Editing a nanobody against a restriction endonuclease S subunit

The target was subunit S of a restriction endonuclease from Faecalicatena fissicatena, possibly just one domain of it. The site combined helices, strands and loops, with acidic, basic and hydrophobic side chains close together. The binder was a 124-residue nanobody, and both chains are numbered sequentially.

Target sequence: RFVELFGDPVINSMGWKKALIGDDCFVTKLAGFEYTQYINYEDSGDVVMVKAQNVKNGKLNRKELSFISNEVSDSLPRSQLAPGDVVMTYVGANIGDVAIIDNEYKYHLAPNVAKIRPDSERYNSIYFMYMLMLLNAYIVKNSADTAKAALGMERIRKLNVFVPPIELQNQFADFVASVDKSK

Starting nanobody: QVQLQESGGGLEQAGDSLRLSCAASGLSLRIFDMGWFRQAPGKEREFVAYISYLGSSTYYTNSVKGRFTISRDNAKNTVYLQMNSLKPEDTAVYYCARDRGGDSIDSPSDYSYWGQGTQVTVSS

Structure prediction before any mutation:
């Protein structure tokens, strides 16, 4: 249904306005030194760490969760997650897997997962996530330079995305919600 | 077309207060963390204050803690720096910048879209 409403995202077959992810979205990750110095996973706690294993098929897989305290999470505000943020794995075998952040827990980035926060006045988060899922298949396949298992933050920021009218994006999101309920 | 514009600078006496504004045009601020920096003559640009995109987290360099307050009004696409109890050592050109999501909040290299700056001069 995505391609039916919006066309092919690789070639922008319907001619939507383009934007760079880096211009329209806040893109970041947990810094390696922050992980080493401040993060110590617990089996229970206030804030769920979103690890690469938790990022599956547009949703968070919440099996075998790891936690940190609010105090630790609040000391690292740039890597905190909010509902509607999209996360993407950028290192490892599952590079390019995405999920959208829900309201079930308070969440924080773990290593190897990037945050991509889209501008909510330009993007519906569900639309944005599905666009990334489709683009990821083409980006990974068409990028010889990423034969190594890594996707740098600057490369993510330079990705082109399409900006259909927000009302059409919302219609798509409503359709996705109705399909999920009828399963 | 895209710019940040600081305003509100001027000449003040020690102990006075001043409010700086940073307004964006052609550029959205509301989903981005933001920072204020300053540069005194002959010195490198240094971090002053940081605010998260919802305003829920703020950080300040030690020399301004308790005196300066960063705030934002996302509806106006604007960030502010309230500067109280000014000191001569606060004399500098003040810049706002949009956080690009790098590894630190206090390094100028982790910010993009800089304003042209506004001069603050504090006399004894």
């Amino acid at each position: 249904r995505f391609v039916e409403l919006f066309g092919d995202p690789v070639i922008n077959s319907m001619g939507w306005k383009k934007a760079l992810i880096g211009d329209d979205c806040f893109v970041t990750k947990l810094a390696g030194f922050e992980y080493t110095q401040y993060i110590n996973y617990e089996d229970s706690g206030d804030v769920v760490m979103v690890k690469a294993q938790n990022v599956k098929n547009g949703k968070l897989n919440r099996k075998e969760l790891s936690f940190i305290s609010n105090e630790v999470s609040d000391s690292l505000p740039r890597s905190q997650l909010a509902p509607g943020d999209v996360v993407m794995t950028y290192v490892g075998a599952n590079i390019g897997d995405v999920a959208i952040i829900d309201n079930e827990y308070k969440y924080h980035l773990a290593p190897n997962v990037a945050k991509i926060r889209p501008d909510s006045e330009r993007y519906n988060s569900i639309y944005f996530m599905y666009m990334l899922m489709l683009l990821n298949a083409y980006i990974v396949k068409n990028s010889a330079d990423t034969a190594k298992a890594a996707l740098g933050m600057e490369r993510i920021r330079k990705l082109n995305v399409f900006v259909p009218p927000i009302e059409l994006q919302n219609q798509f999101a409503d359709f996705v919600a109705s399909v999920d309920k009828s399963k | 077309q895209v710019q940040l514009q600081e305003s509100g600078g001027g000449l003040e006496q020690a102990g006075d207060s001043l409010r700086l504004s940073c307004a964006a045009s052609g550029l959205s601020l509301r989903i981005f963390d933001m920072g204020w920096f300053r540069q005194a003559p002959g010195k490198e640009r240094e971090f002053v204050a940081y605010i998260s995109y919802l305003g829920s987290s703020t950080y300040y360099t030690n020399s301004v803690k308790g005196r300066f307050t960063i705030s934002r009004d996302n509806a106006k696409n604007t960030v502010y720096l309230q500067m109280n109890s000014l000191k001569p050592e606060d004399t500098a050109v003040y810049y706002c910048a949009r956080d690009r999501g790098g590894d630190s909040i206090d390094s100028p290299s982790d910010y993009s879209y800089w304003g042209q700056g506004t001069q603050v001069t504090v006399s004894s």

Every structure and every gain or loss in binding described here came from computation, and none was checked by experiment. Each variant was built on and compared with the baseline, the best design up to that point.

The first variant, Y53W in CDR2, was expected to be a stronger binder. The nanobody's tyrosine had rested against target Arg117, and tryptophan kept that contact while also reaching Ala82. Its broader ring probably covered more of the arginine and the neighbouring surface. This variant became the baseline.

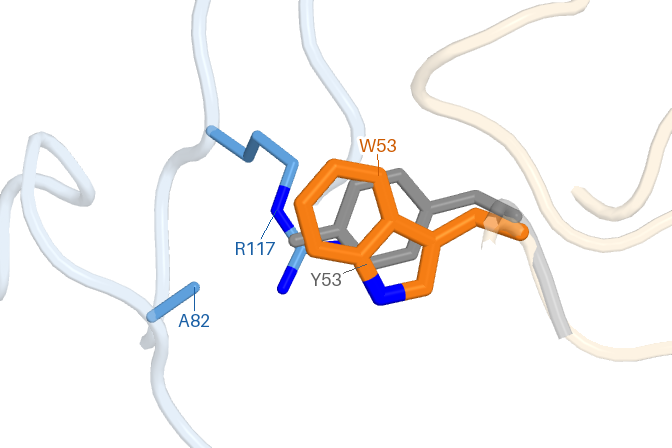
Y53W beside target Ala82 and Arg117, with the old side chain gray, the new one orange and target residues blue. Only one of the repeated predictions is pictured each time, with dashes for its possible hydrogen bonds; some don't hold up in repeat predictions, and the text doesn't count them.

With D99I in CDR3, a far weaker binder was expected. The aspartate had lain against target Phe26 and formed a salt bridge with Arg78, whereas the isoleucine variant could not be placed reliably on the target. Isoleucine might suit a phenylalanine neighbour, but it cannot pair with a positive charge, which may explain the loss.

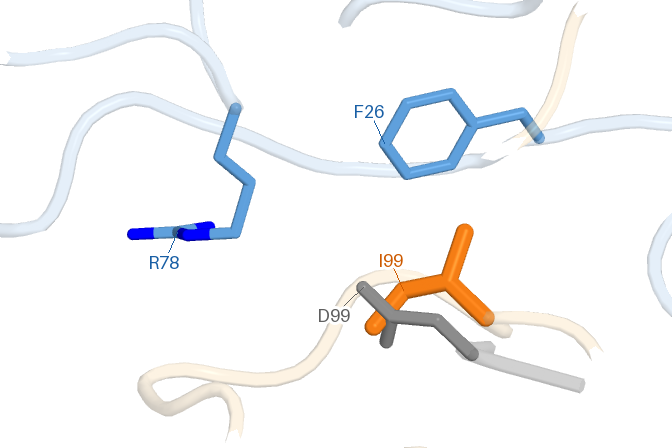
D99I with target Phe26 and Arg78.

Combining S28D and F32Y in CDR1 also gave what was expected to be a far weaker binder, again with no dependable binding position. In the baseline, the serine grazed target Asp119 and the phenylalanine sat against Cys25 and Phe26. Repulsion between aspartates or a poorly accommodated tyrosine hydroxyl could have been responsible, but the pair did not separate them.

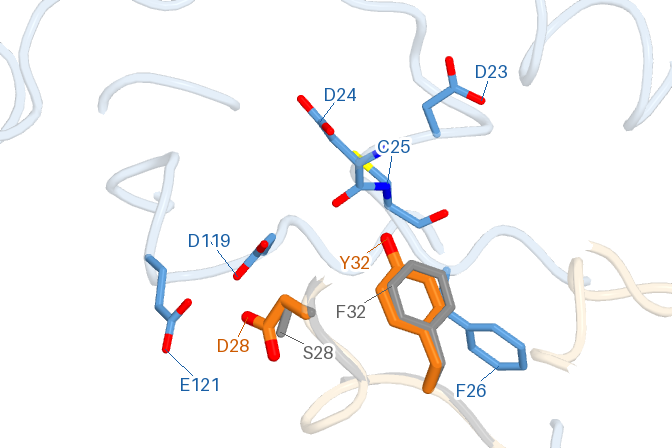
S28D and F32Y laid onto the earlier design's pose, near target Cys25, Phe26 and Asp119.

I31W, also in CDR1, was expected to make the nanobody a far weaker binder. Isoleucine had nestled against target Arg117, Pro118 and Asp119, and with tryptophan no trustworthy complex emerged. The large ring was probably too bulky for that space.

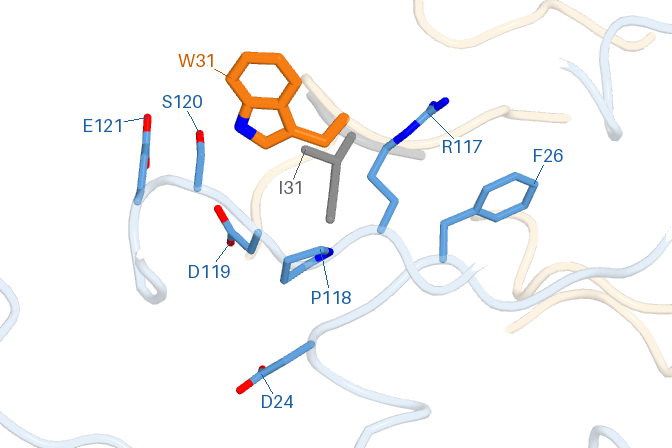
I31W with target Arg117, Pro118 and Asp119.

Y113H in CDR3 left the expected binding about the same, so the baseline stayed. Tyrosine had hydrogen-bonded to target Asp23, which the shorter histidine only brushed. A salt bridge from nanobody Arg30 to target Asp119 disappeared too, suggesting that neither interaction was essential.

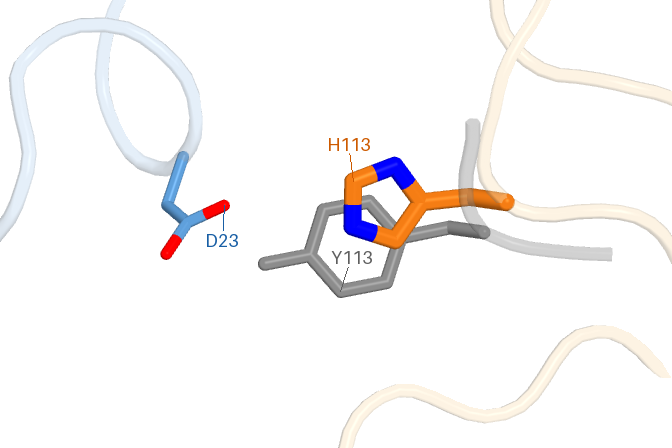
Y113H with target Asp23.

Y59N in CDR2 likewise made little difference to predicted binding and was not kept. The tyrosine had only skimmed target Ser75 and Pro77, and asparagine made no lasting contact. There was apparently little to lose at this edge.

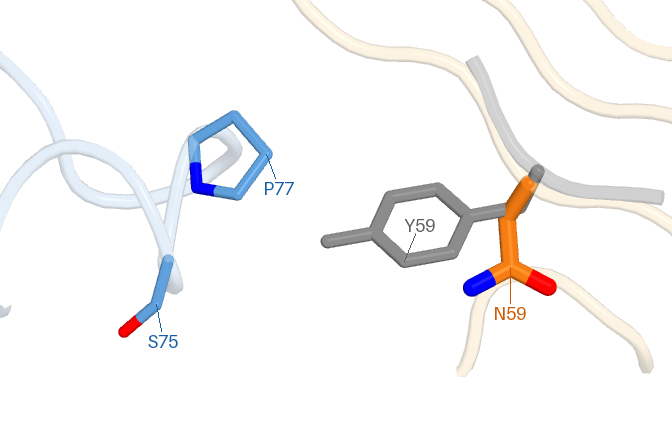
Y59N with target Ser75 and Pro77.

The variant carrying I31M and Y113Q was expected to be a weaker binder. Methionine still met target Arg117, but traded Pro118 and Asp119 for Ser120. Glutamine gave up the hydrogen bond to Asp23, while nanobody Gly101 gained a backbone hydrogen bond to target Arg78. Because histidine at 113 had been tolerated, the long, flexible methionine was the likelier cause, though it was not tested alone.

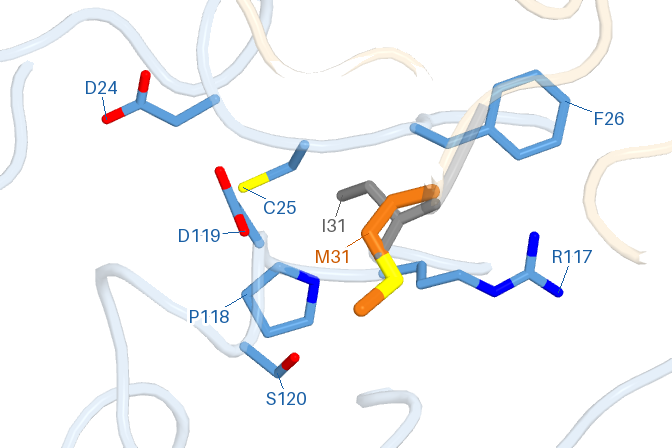
I31M with target Arg117, Pro118, Asp119 and Ser120.

For Y50Q in CDR2, the expectation was a binder of similar strength, and the baseline was unchanged. Glutamine hardly reached target Arg78, against which the tyrosine had leaned. That arginine also lost a backbone hydrogen bond from nanobody Ser104, but gained one from Gly101 and a salt bridge with Asp33. These exchanges may have cancelled out.

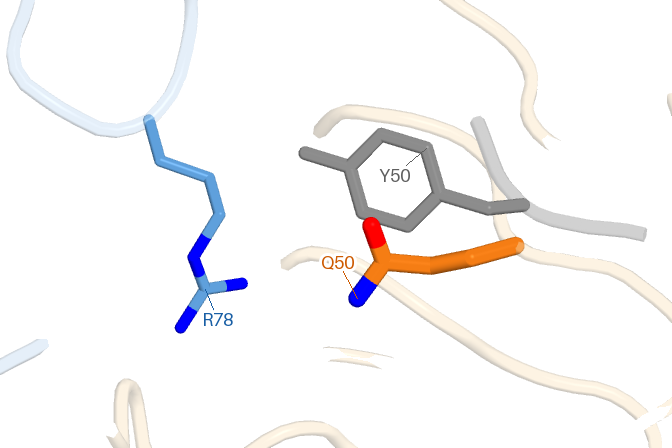
Y50Q with target Arg78.

Together, I31V and D33P in CDR1 were expected to give a stronger binder. Valine kept the isoleucine's contacts with target Arg117, Pro118 and Asp119. Proline settled against Phe26, where the aspartate had only grazed Phe26 and Arg78. Elsewhere, nanobody Ser28 and Tyr50 gained hydrogen bonds to target Asp119 and Arg78 respectively, and Phe32 reached target Asp24. Hydrogen bonds from nanobody Arg30 to target Ser120 and from Ser104 to target Arg78 were lost.

Proline offers a nonpolar ring and restricts the backbone, so it may have helped seat the loop, but neither edit could be credited alone. Both joined Y53W in the new baseline.

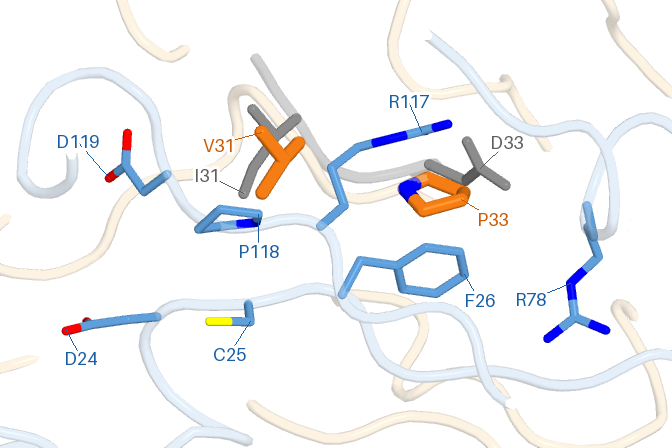
I31V and D33P with target Phe26, Arg78, Arg117, Pro118 and Asp119.

F32T was expected to be a far weaker binder than this baseline. The phenylalanine had covered target Asp24, Cys25 and Phe26, whereas threonine held no consistent contact. Nanobody Ser57 also came away from target Pro77. A small polar side chain apparently could not replace the ring's broad nonpolar surface.

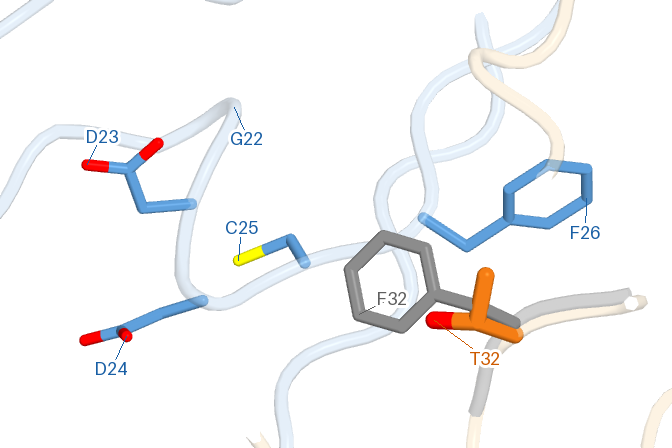
F32T with target Asp24, Cys25 and Phe26.

A weaker binder was also expected from V31T. Threonine is nearly valine's shape, yet it only lightly touched target Arg117, Pro118, Asp119 and Ser120. Nanobody Ser28 rearranged its hydrogen bonds, and Arg30 and Tyr50 no longer lay snugly against target Glu121 and Arg78. Replacing a methyl with a hydroxyl seemed costly here, suggesting that nonpolar character mattered as well as size.

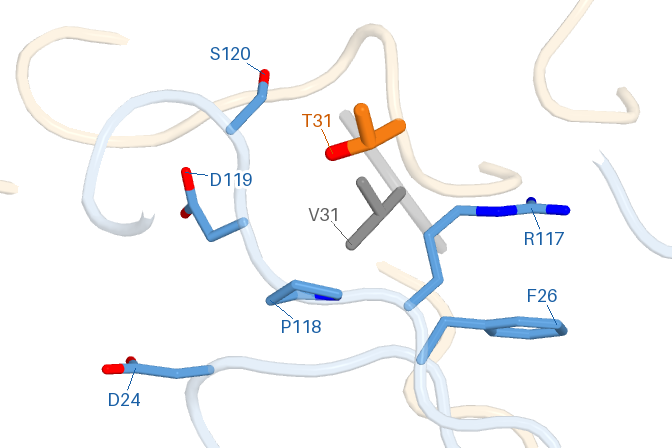
V31T with target Arg117, Pro118, Asp119 and Ser120.

After R30S in CDR1, expected binding was essentially unchanged, and the edit was not adopted. The arginine's salt bridge with target Glu121 vanished, and serine merely brushed Asp119. Salt bridges exposed to water often contribute little, which may have been the case here.

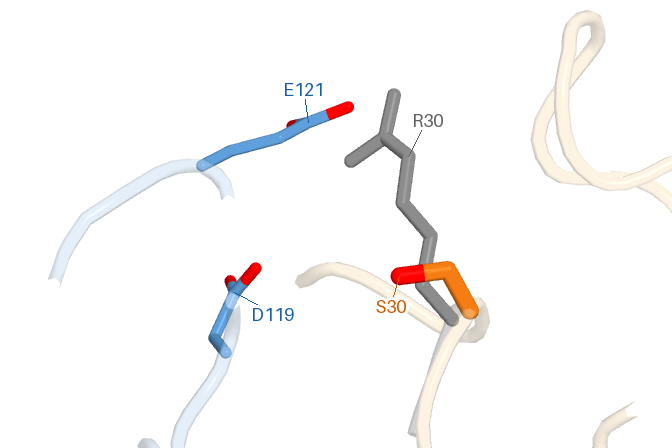
R30S with target Asp119 and Glu121.

S104N in CDR3 was expected to be neither a stronger nor a weaker binder, and it too was set aside. Serine had made glancing contact with target Arg78, and asparagine added only an equally faint touch on target Phe33.

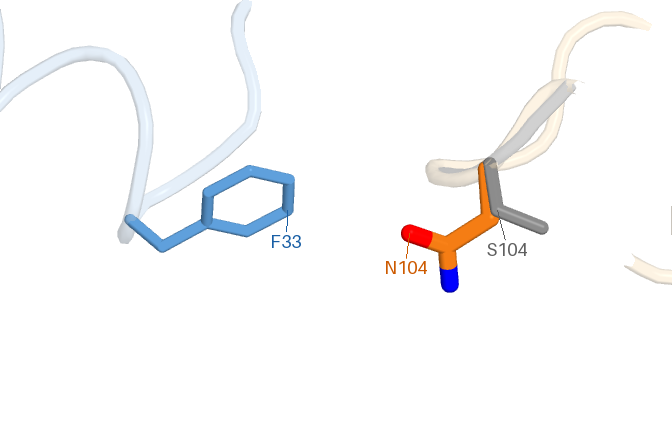
S104N with target Phe33.

V31R produced what was expected to be a far weaker binder. The new arginine lay against target Arg117 and Ser120, bringing like charges together and abandoning valine's fit against Pro118 and Asp119. The surrounding loop's contacts changed too, with nanobody Phe32 leaving target Asp24 for Asp119. Both length and charge probably worked against it.

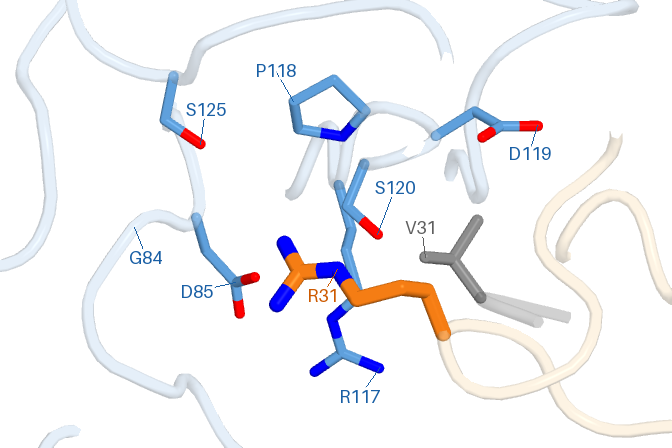
V31R with target Arg117, Pro118, Asp119 and Ser120.

With W53F, the nanobody was expected to be a weaker binder. Both rings rested on target Arg117, so the contacts alone did not explain the difference. Tryptophan had now outperformed both tyrosine and phenylalanine, consistent with a benefit from its larger aromatic face.

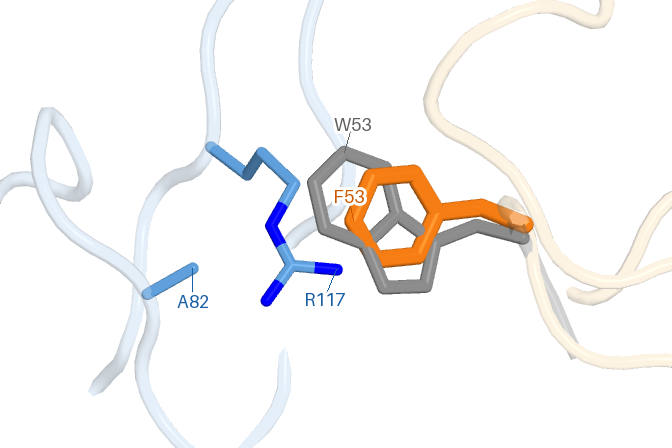
W53F with target Ala82 and Arg117.

Pairing F32Y with W53Y was expected to yield a far weaker binder. Nanobody Tyr32 stayed against target Cys25 and Phe26, lost Asp24, and hydrogen-bonded to the backbone of Asp23 and Cys25. Tyr53 still met target Arg117. Nanobody Arg98 lost its hydrogen bond to the backbone of target Gly22, while Ser104 regained its bond to Arg78. Undoing Y53W probably explained part of the loss. Both variants containing Tyr32 fared very poorly, which cast suspicion on its hydroxyl, although that edit was never isolated.

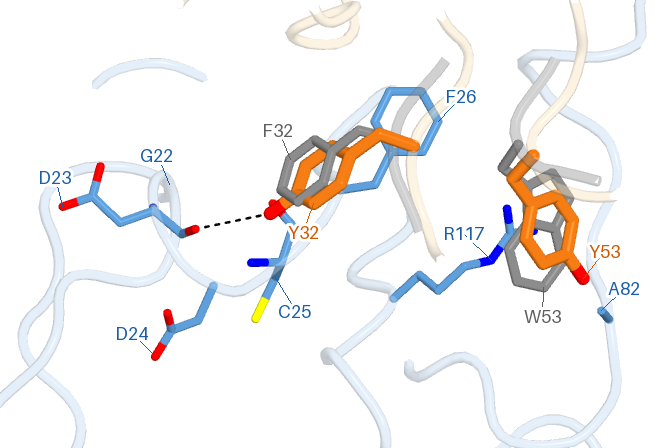
F32Y and W53Y with target Asp23, Cys25, Phe26 and Arg117.

The best design overall therefore carried I31V, D33P and Y53W. It was expected to be a far stronger binder than the starting nanobody, and its interface was modelled with confidence.

Final nanobody: QVQLQESGGGLEQAGDSLRLSCAASGLSLRVFPMGWFRQAPGKEREFVAYISWLGSSTYYTNSVKGRFTISRDNAKNTVYLQMNSLKPEDTAVYYCARDRGGDSIDSPSDYSYWGQGTQVTVSS

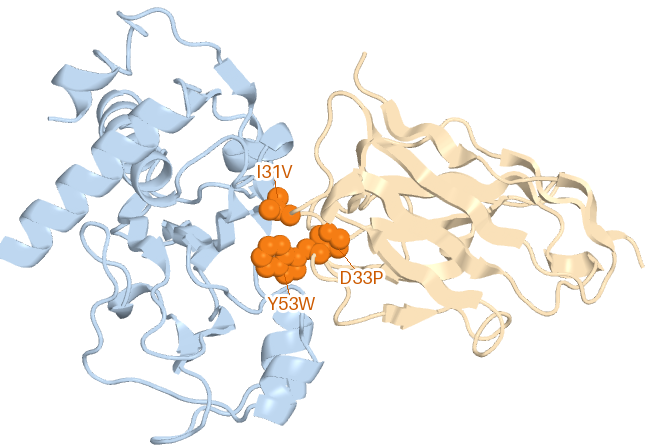
The whole final complex, with the target pale blue, the nanobody pale orange and side chains that differ from the start as orange spheres.

For this target, the predictions favored a compact, branched, nonpolar side chain at nanobody position 31, against target Arg117, Pro118 and Asp119. They favored phenylalanine at 32 and, alongside valine at 31, proline at 33, both against target Phe26. Position 53 did best with tryptophan over target Arg117, and position 99 with its aspartate paired to target Arg78. Nanobody residues 100 to 103 added backbone hydrogen bonds and salt bridges to target Lys29 and Glu154, but were never varied. Positions 30, 50, 59, 104 and 113 each tolerated a substitution.

The predictions argued against bulky, long, polar or positively charged side chains at 31, threonine and probably tyrosine at 32, smaller rings at 53, and exchanging the acid at 99 for a hydrophobic residue.